# Side-chain changes in a minibinder against a DUF4358 protein

Target, a DUF4358 domain-containing protein from Eubacteriales (possibly one domain of it): MKRWLALCLCALFAFPLWGCTQKESSTDQTPDQLLESMKTAVGEENLPMLEAGDETLLQSFYGLSPDDLTSYAWELAAINVQADEFFVAQVKEGHMDAVRSAIEKRQADLESTWKQYLPEVYDTVKDSRTVEKGDFILYVVSPQADEAVAAFEKAF

Starting design, an 89-residue minibinder: EEIEVLKSPKQLSSGVYKSLTLKPDDYYLDLQIDKDGKIYRLLFYKGKKVKYLKKNEDFDDFYFDDNFDEYIDEIIEIFEDFFEEYENE

In silico complex, binder last:
């Protein structure tokens, strides 16, 4: 049999990797509602004072434009001795790769900062969680990141 | 006793460009400065919870540059004024 038939068979077996029906998770909740659910799951006693991020910081911290996102909610620690950060975004079609890369860069920047600044906080940064559901993505830095992830996933 | 000084790296949050944190015993004295060198806010906290917050409309006459640690005595004086207000409130 010709060698080109073997190459065609390898290409045919690659088609299941292009299937995306398993990624069609959905939610009725907005990023703001998801963020509030996650903060409730973490518990008020475990949260530092948080502040909302804005478009200027979205560009400087993540290298993202609001044009990459359908919507988002983003809060981070206002005190200088904690690294808590909650970033929830609904991502526009075709922009998820850019958002994934932005989160990877943010994580690397945080690891570099906190490793030198406050090593005891660095462990929390290292143990951050990134989770995707449908066109949503969560990035969370928290000692209770697992609780936040569970609340996020429960909405889908 | 001995005061540990923590100088934050560049901007960590939305409104704060730099901060100087003093750590006497179990408390944090956090002086936060905006990009224009004005005091953005002063925090007094233990652990994760803020016990006293005073915001920038109370600090019209104060400016700091990137050499925060050279202003330690001035910062302590600002804190002592807050601490007296906090204890009397």
């Amino acid at each position: 049999m010709k060698r080109w038939l073997a190459l065609c068979l390898c290409a045919l077996f690659a088609f299941p990797l292009w299937g995306c029906t398993q990624k069609e998770s959905s939610t009725d909740q907005t990023p703001d509602q998801l963020l509030e659910s996650m903060k409730t799951a973490v518990g008020e006693e475990n949260l530092p004072m948080l502040e909302a991020g804005d478009e200027t910081l979205l560009q400087s911290f993540y290298g993202l434009s609001p044009d990459d996102l359908t919507s988002y909610a983003w809060e981070l620690a206002a005190i200088n001795v904690q690294a808590d950060e909650f970033f929830v975004a609904q991502v526009k079609e075709g922009h998820m790769d850019a958002v994934r890369s932005a989160i990877e860069k943010r994580q690397a920047d945080l690891e570099s900062t906190w490793k030198q600044y406050l090593p005891e906080v660095y462990d929390t940064v290292k143990d951050s969680r990134t989770v995707e559901k449908g066109d949503f993505i969560l990035y969370v830095v928290s000692p209770q990141a697992d609780e936040a992830v569970a609340a996020f996933e429960k909405a889908f | 006793e001995e005061i540990e000084v923590l100088k934050s790296p560049k901007q960590l949050s939305s409104g704060v460009y730099k901060s100087l944190t003093l750590k006497p015993d179990d408390y944090y004295l956090d002086l936060q400065i905006d990009k224009d060198g004005k005091i953005y806010r002063l925090l007094f906290y233990k652990g994760k919870k803020v016990k006293y917050l005073k915001k920038n409309e109370d600090f019209d006459d104060f400016y700091f540059d990137d050499n925060f640690d050279e202003y330690i005595d001035e910062i302590i004086e600002i804190f002592e004024d807050f601490f007296e207000e906090y204890e009397n409130e």

The site centred on a target strand and loop running from Leu76 to Gln82. The target's Glu44 to Gly53 stretch and helical Leu57 and Phe61 lay nearby, as did a helix bearing Trp114 and Tyr117. The binder faced this surface with five strands and their connecting loops.

Every structure and binding effect described here was computed, and none was measured. Each mutant was built on and compared with the template, the best design up to that point.

## The first loop and the central strands

The starting design first received S8P+G15F, both in the binder's first loop. Ser8 had only grazed target Asn80 and Tyr117, and Gly15 had no consistent contact. Predicted affinity was essentially unchanged. Pro8 packed against Asn80 and Tyr117, and Phe15 against target Glu51 and Ala78, but the added contact brought no net benefit.

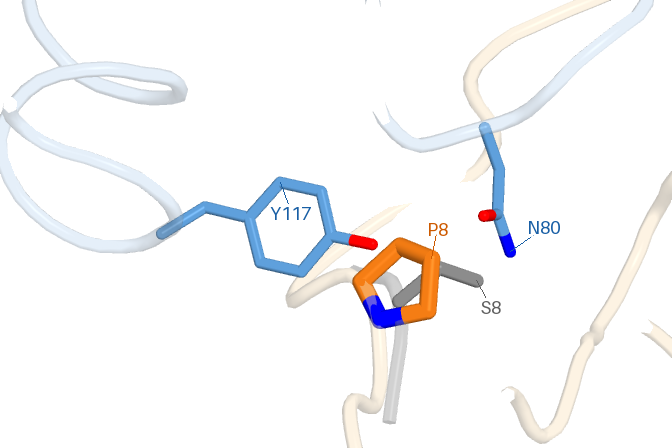
S8P beside target Asn80 and Tyr117, with the old side chain gray, the new one orange and target residues blue. Each close-up shows one of several predicted models, with close polar atoms joined by dashes; the description keeps to bonds found in a majority of the models.

S8P+L43I paired the same proline with a change on the fourth strand, where binder Leu43 had brushed target Ala78 and Ile79. This mutant scored level with the template. Ile43 settled against Ile79, and binder Thr21 and Gln32 gained hydrogen bonds to target Asn80. Binder Leu6 left target Leu118, however, and binder Arg41 lost its bond to the Ala78 backbone, so the effects may have cancelled.

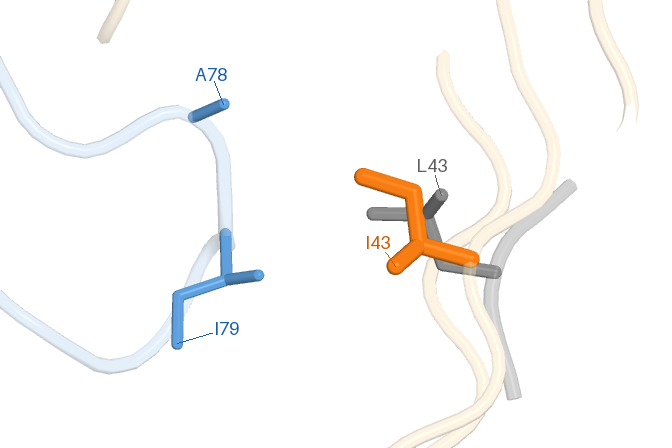
L43I with target Ala78 and Ile79.

S8D+D30P replaced the lightly engaged Ser8 and the third strand's Asp30, which had hydrogen-bonded to target Asn80. The predicted loss was large, and no reliable binding pose emerged. Proline cannot supply that side-chain bond and lacks the backbone NH used in strand pairing. It was a plausible cause, though the new charge at position 8 could have contributed.

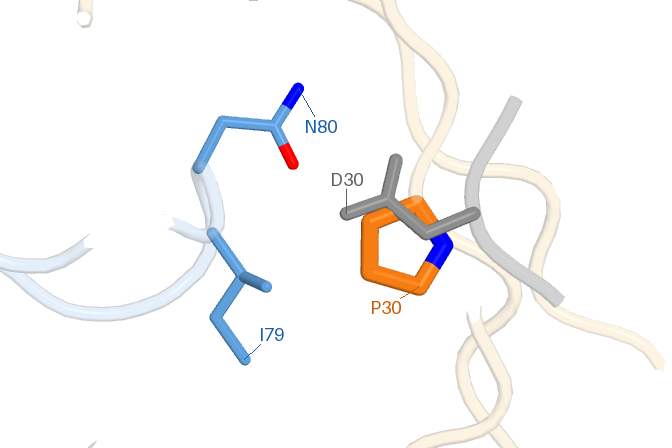
D30P with target Ile79 and Asn80.

## The rim of the site

In G47I+K49D, binder Gly47 had made marginal contact with target Ile79. Binder Lys49 had bonded to the backbone of target Glu44 and Leu47 and rested against Glu45. Predicted affinity fell sharply, and the complex could not be modelled with confidence. Aspartate cannot donate those bonds and would bring negative charge toward two glutamates. A branched residue in place of glycine may also have strained the binder's turn.

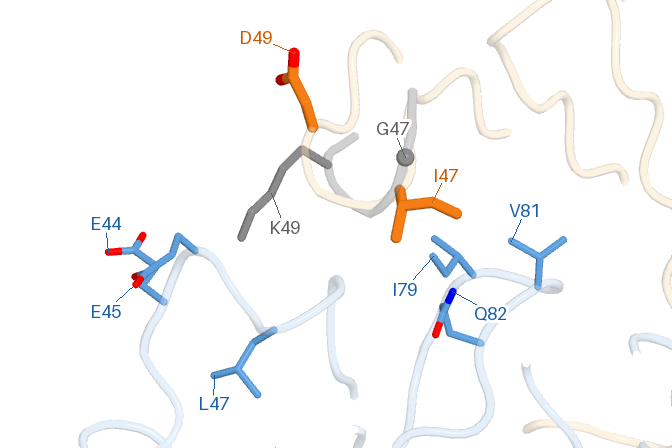
K49D and G47I with target Glu44, Glu45, Leu47, Ile79, Val81 and Gln82.

L6Q+L20I+P24K altered first-strand Leu6, which had lain against target Leu118, and two second-strand residues with no lasting target contact. There was no appreciable predicted gain or loss. Gln6 only skimmed target Tyr117 and Leu118, while Ile20 and Lys24 stayed out of the interface. Binder Ser14 picked up contacts with target Gly53 and Asp54. The Leu6 packing appeared dispensable.

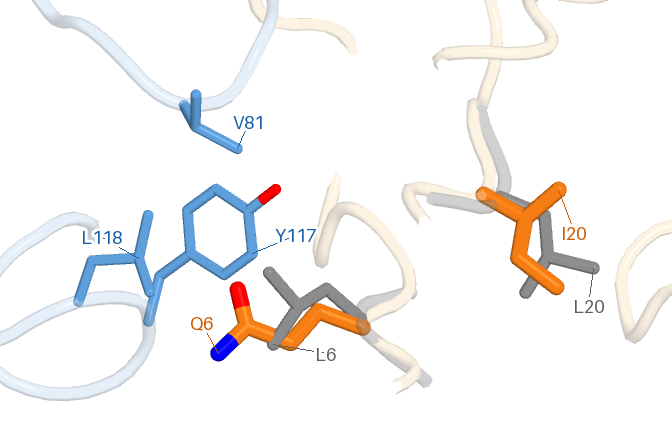
L6Q and L20I, shown with target Val81, Tyr117 and Leu118.

S8P+S13N+L53D combined the proline with changes at binder Ser13, loosely placed near target Glu51, Leu57, Phe61 and Leu76 to Ala78, and binder Leu53, which had covered target Met49. The mutant scored about the same as the template. Pro8 packed as before, Asn13 made only faint contact, and Asp53 sat near the like-charged target Glu51. That repulsion was either mild or offset by the other changes.

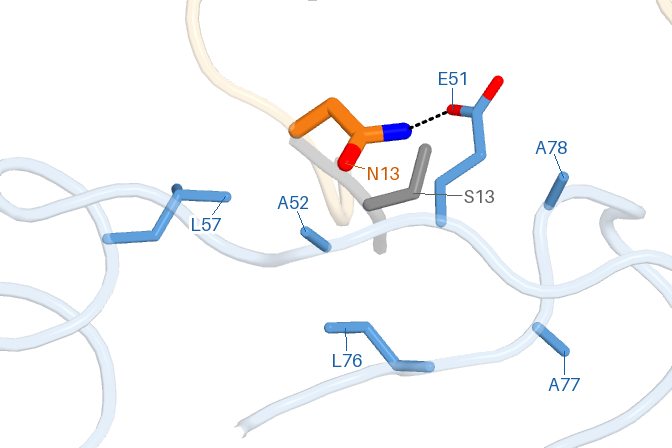
S13N with target Glu51, Ala52, Leu57, Leu76, Ala77 and Ala78.

## Around target Asn80

S8P+P24K again replaced binder Ser8, at the fringe of target Asn80 and Tyr117, along with the non-contacting Pro24. Predicted affinity increased greatly, and this mutant became the template. Pro8 packed against both target residues, while Lys24 made no stable contact. Binder Thr21 and Gln32 bonded to Asn80, the Ser14 backbone bonded to target Glu51, and Leu6 left target Leu118.

Proline may have stiffened the loop while the loss of Pro24 relaxed the second strand. Each change had already appeared in mutants without a gain, however, so neither could take sole credit, and the contacts did not fully explain the jump.

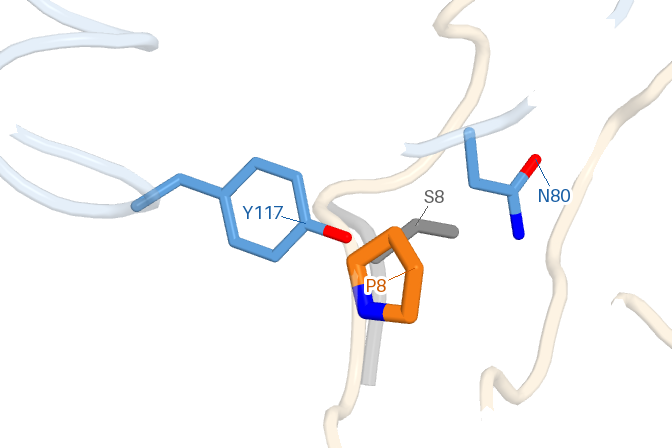
S8P with target Asn80 and Tyr117.

P8N+S14T+L43I removed the newly packed proline. It also changed binder Ser14, which had bonded to target Glu51 and the Asp54 backbone, and Leu43, in slight contact with target Met49 and Ala78. Predicted affinity held steady. Asn8 retained little contact, but Thr14 packed against target Leu57 and Ile43 against Ile79, perhaps in compensation.

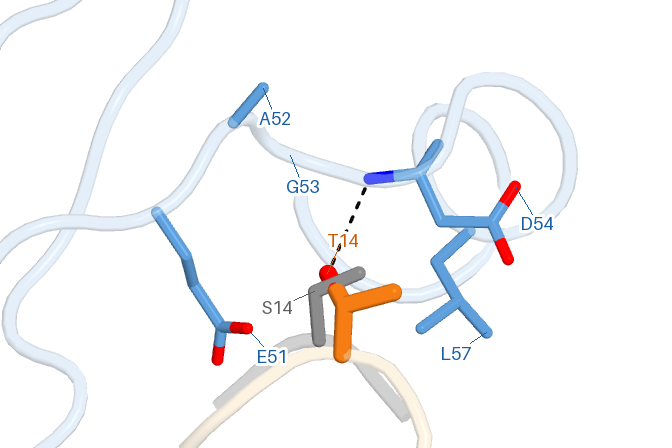
S14T with target Glu51, Ala52, Gly53, Asp54 and Leu57.

All three binder residues changed in P8Y+T21K+D30M had touched target Asn80: Pro8 by packing, Thr21 by a hydrogen bond, and Asp30 by packing and a bond to its backbone. The mutant scored far below the template and had no dependable pose. Three larger side chains probably crowded Asn80 and disrupted its polar contacts, although their separate effects were unknown.

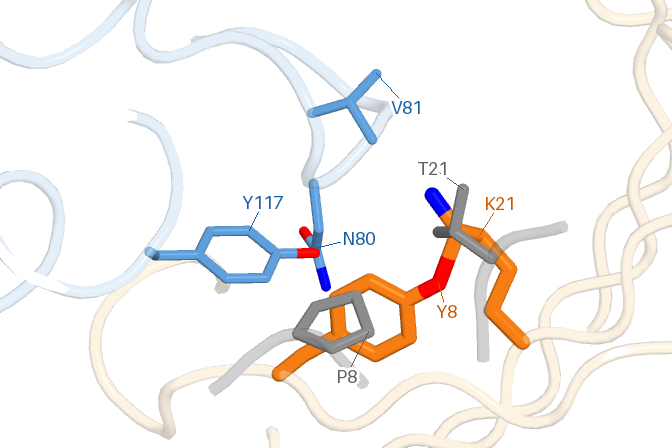
P8Y and T21K with target Asn80, Val81 and Tyr117.

Q11F+S14L+Y45L changed binder Gln11, which had rested on target Phe61, Ser14 with its bonds to Glu51 and Asp54, and Tyr45, which had spanned target Ile79 and Val81. A large predicted loss followed. Phe11 lay against target Thr113, Leu14 against Leu57, and Leu45 reached Ile79 alone. Binder Asp30 lost its hold on Asn80, and Ser13 its bond to Glu51. A new salt bridge from binder Lys48 to target Asp84 evidently did not make up the difference.

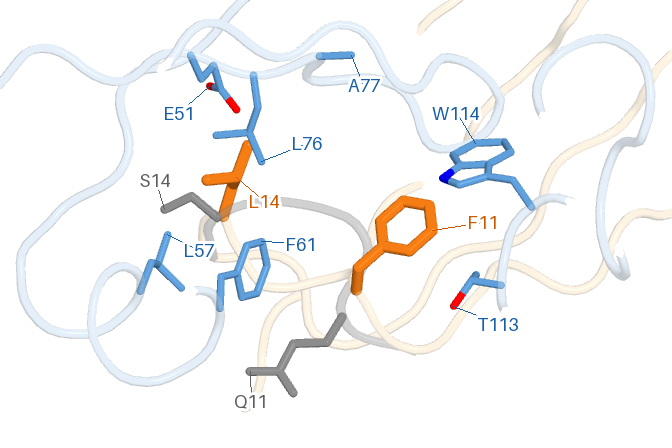
S14L and Q11F with target Glu51, Leu57, Phe61, Leu76, Ala77, Thr113 and Trp114.

D30L+K48M replaced the aspartate bonded to target Asn80, and binder Lys48, which had bonded to the target's Asn46 backbone and lain along Pro48 and Gln82. Predicted affinity decreased steeply. Leu30 packed against target Ile79 and Asn80, and Met48 against Asn46 to Pro48, but neither kept its hydrogen bond. Binder Gln32 also lost its bonds to Ala78 and Asn80. Nonpolar packing seemed a poor substitute at these polar groups.

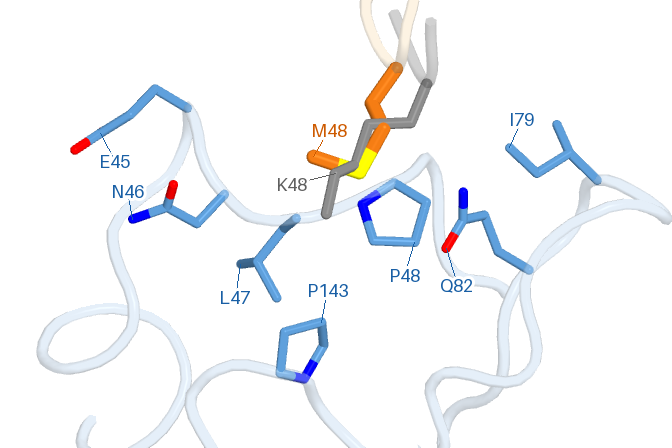
K48M with target Glu45, Asn46, Leu47, Pro48, Ile79, Gln82 and Pro143.

P8I+D30N exchanged two of the binder's partners for target Asn80, the proline for a branched side chain and the aspartate for its amide. It scored well below the template. Ile8 packed against target Val81, Trp114 and Tyr117, while Asn30 scarcely reached Asn80. Binder Lys10 gained bonds to the Ala77 and Ile79 backbone, but Ser13 and Ser14 lost Glu51, and Gln32 lost Asn80. The loop appeared to have shifted, and either change could have been responsible.

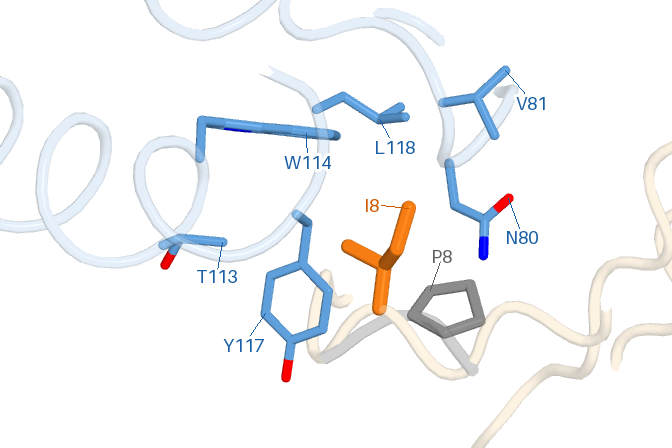
P8I with target Asn80, Val81, Thr113, Trp114, Tyr117 and Leu118.

## Beside target Glu51 and Ala78

In L6Q+S13N+S14T, binder Leu6 had by now only glancing contact with target Val81 and Tyr117. Ser13 and Ser14 had both bonded to target Glu51, and Ser14 also to the Asp54 backbone. The result was a clear predicted gain, and the mutant became the template.

Gln6 packed against Tyr117 and hydrogen-bonded to it. Asn13 bonded to the target's Ala77 and Ala78 backbone, while Thr14 bonded to Glu51 and packed against Leu57. Asparagine reaches farther than serine, and threonine adds a methyl while keeping a hydroxyl, which plausibly suited this mixed surface. Each change had earlier appeared in a mutant with no gain, so the benefit probably depended on context.

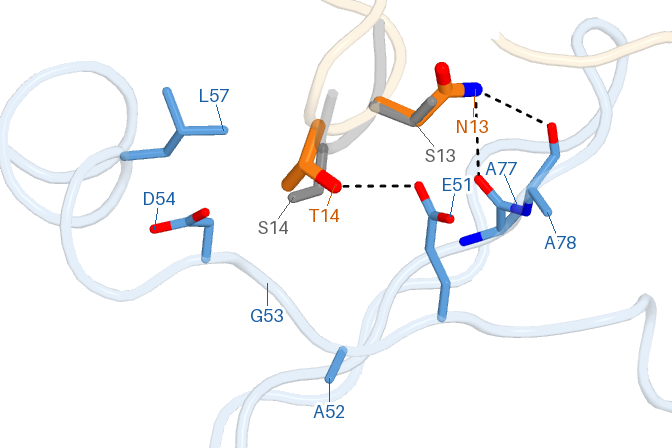
S14T and S13N with target Glu51, Ala52, Gly53, Asp54, Leu57, Ala77 and Ala78.

P8N+N13T changed the binder proline lying against target Asn80 and Tyr117, and the asparagine bonded to Ala77 and Ala78. Predicted affinity decreased. Asn8 kept the packing and bonded to Tyr117, but binder Gln6 lost its own bond there, and Leu12 left target Trp114. Thr13 bonded to Glu51 and Ala77 but only packed against Ala78. The loop may have fitted less well overall despite its new bonds.

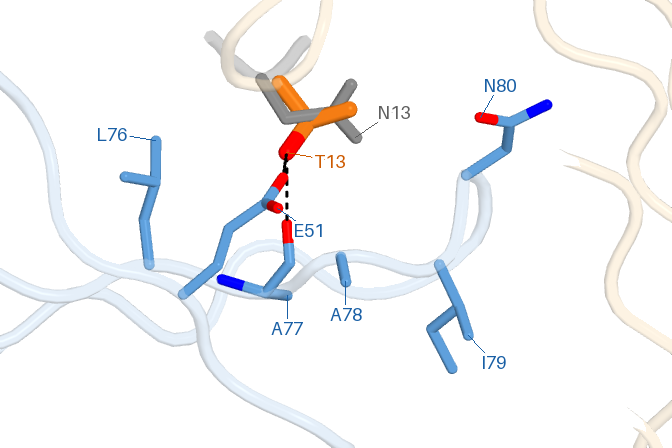
N13T with target Glu51, Leu76, Ala77, Ala78, Ile79 and Asn80.

Y28H+R41K altered binder Tyr28, which had packed against target Val81, and Arg41, which had formed a salt bridge with target Glu51 while bonding to and packing against Ala78. The mutant scored far below the template, with no trustworthy pose. Lysine keeps the charge but lacks arginine's broad guanidinium group, so it may have been unable to serve both partners. Histidine also offered Val81 a smaller, more polar ring.

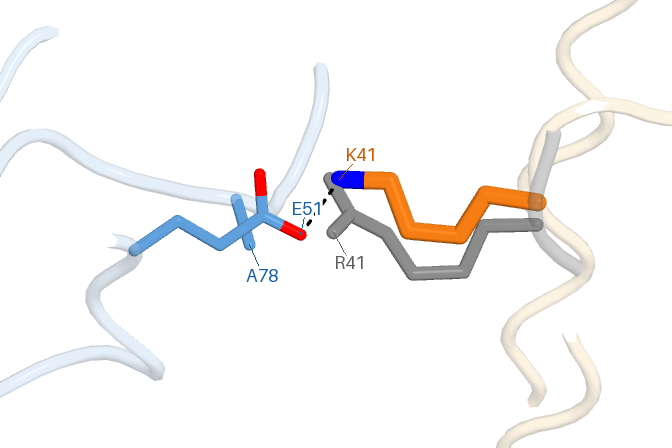
R41K with target Glu51 and Ala78.

P8N+N13I+G15F again replaced binder Pro8 and Asn13, removing the latter's backbone partners Ala77 and Ala78 from reach of an amide, and changed Gly15, which had grazed target Leu57. Predicted affinity dropped substantially. Asn8 again bonded to target Tyr117, from which binder Gln6 withdrew entirely. Ile13 merely packed against Ala78, and Phe15 found little contact. Since P8N+N13T had cost less, the loss of polarity at position 13 or the added bulk at 15 probably deepened the decline.

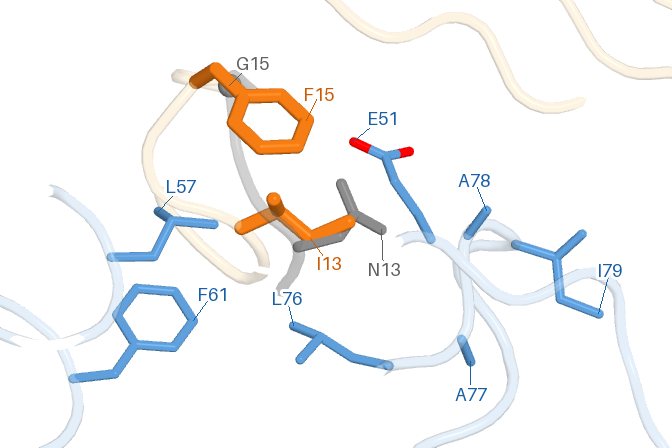
N13I and G15F with target Glu51, Leu57, Phe61, Leu76, Ala77, Ala78 and Ile79.

## The patch at target Trp114

L12F+Y45K changed binder Leu12, nestled against target Asn80, Trp114 and Tyr117, and Tyr45, the cover for target Ile79 and Val81. The predicted loss was severe. Phe12 lay against target Phe61 instead, while Lys45 still reached Ile79 and Val81 and added Gln82. Binder Asn13, Thr14 and Thr21 lost bonds to Ala77, Glu51 and Asn80, respectively. The larger ring may have displaced the loop, though a charge beside two hydrophobic residues could also have hurt.

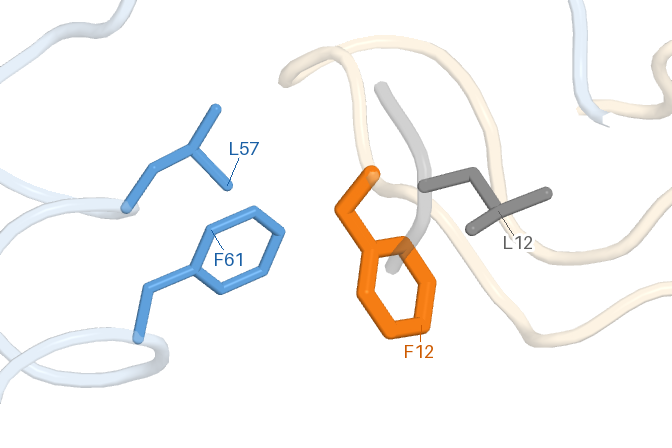
L12F with target Leu57 and Phe61, the old binder laid onto the new pose.

L12I+Y40E changed the same leucine and binder Tyr40, which had just brushed target Glu51. The mutant scored on a par with the template. Ile12 kept only the Asn80 packing, Glu40 had no persistent contact, and binder Arg41 lost its bond to target Ala78. The aromatic contacts of Leu12 therefore seemed less than essential.

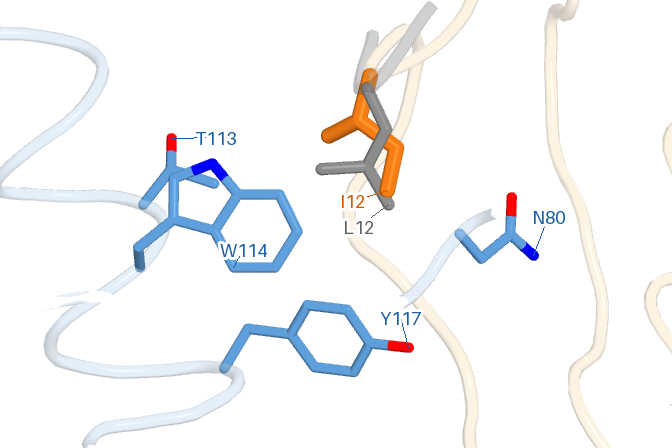
L12I with target Asn80, Thr113, Trp114 and Tyr117.

## What the target favored

The best design carried L6Q+S8P+S13N+S14T+P24K. It scored far above the starting design, and its interface was predicted with confidence.

Final design: EEIEVQKPPKQLNTGVYKSLTLKKDDYYLDLQIDKDGKIYRLLFYKGKKVKYLKKNEDFDDFYFDDNFDEYIDEIIEIFEDFFEEYENE

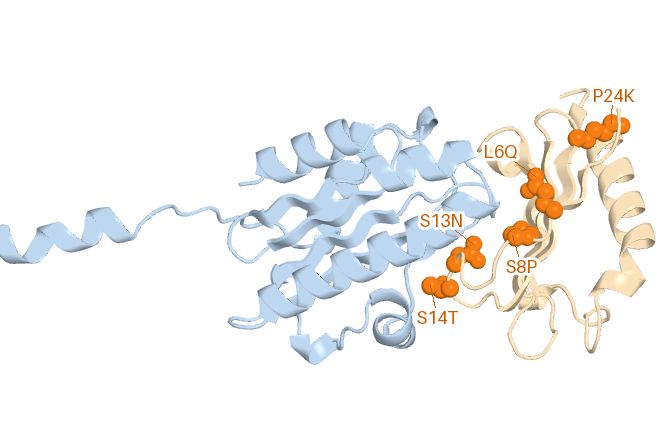
The whole final complex, with the target pale blue, the binder pale orange and side chains that differ from the start as orange spheres.

The predictions favored a compact polar network around target Asn80, supplied by binder Ser19, Thr21, Asp30 and Gln32. Every mutant that replaced Asp30 had a large predicted loss, though each carried other changes too. Beside this network, they favored Arg41 linking target Glu51 and Ala78, and tyrosines at binder positions 28 and 45 over target Val81 and Ile79. Lysines at 48 and 49 supplied donors for the target backbone from Glu44 to Leu47.

In and near the binder's first loop, the preferred combination was Gln6 and Pro8 against target Tyr117, an aliphatic residue at 12, Asn13 on the Ala77 and Ala78 backbone, and Thr14 between Glu51 and Leu57. Lys24 accompanied the largest gain without a direct role at the interface. Binder positions 20, 40, 43 and 53 tolerated the changes tried.

The predictions argued against crowding target Asn80, trading the central hydrogen bonds for nonpolar bulk, placing an acid near target Glu44 and Glu45, or putting large aromatic rings at binder positions 8, 11 and 12. Because all changes were tested in combination, these preferences were better supported as patterns than as rules for single residues.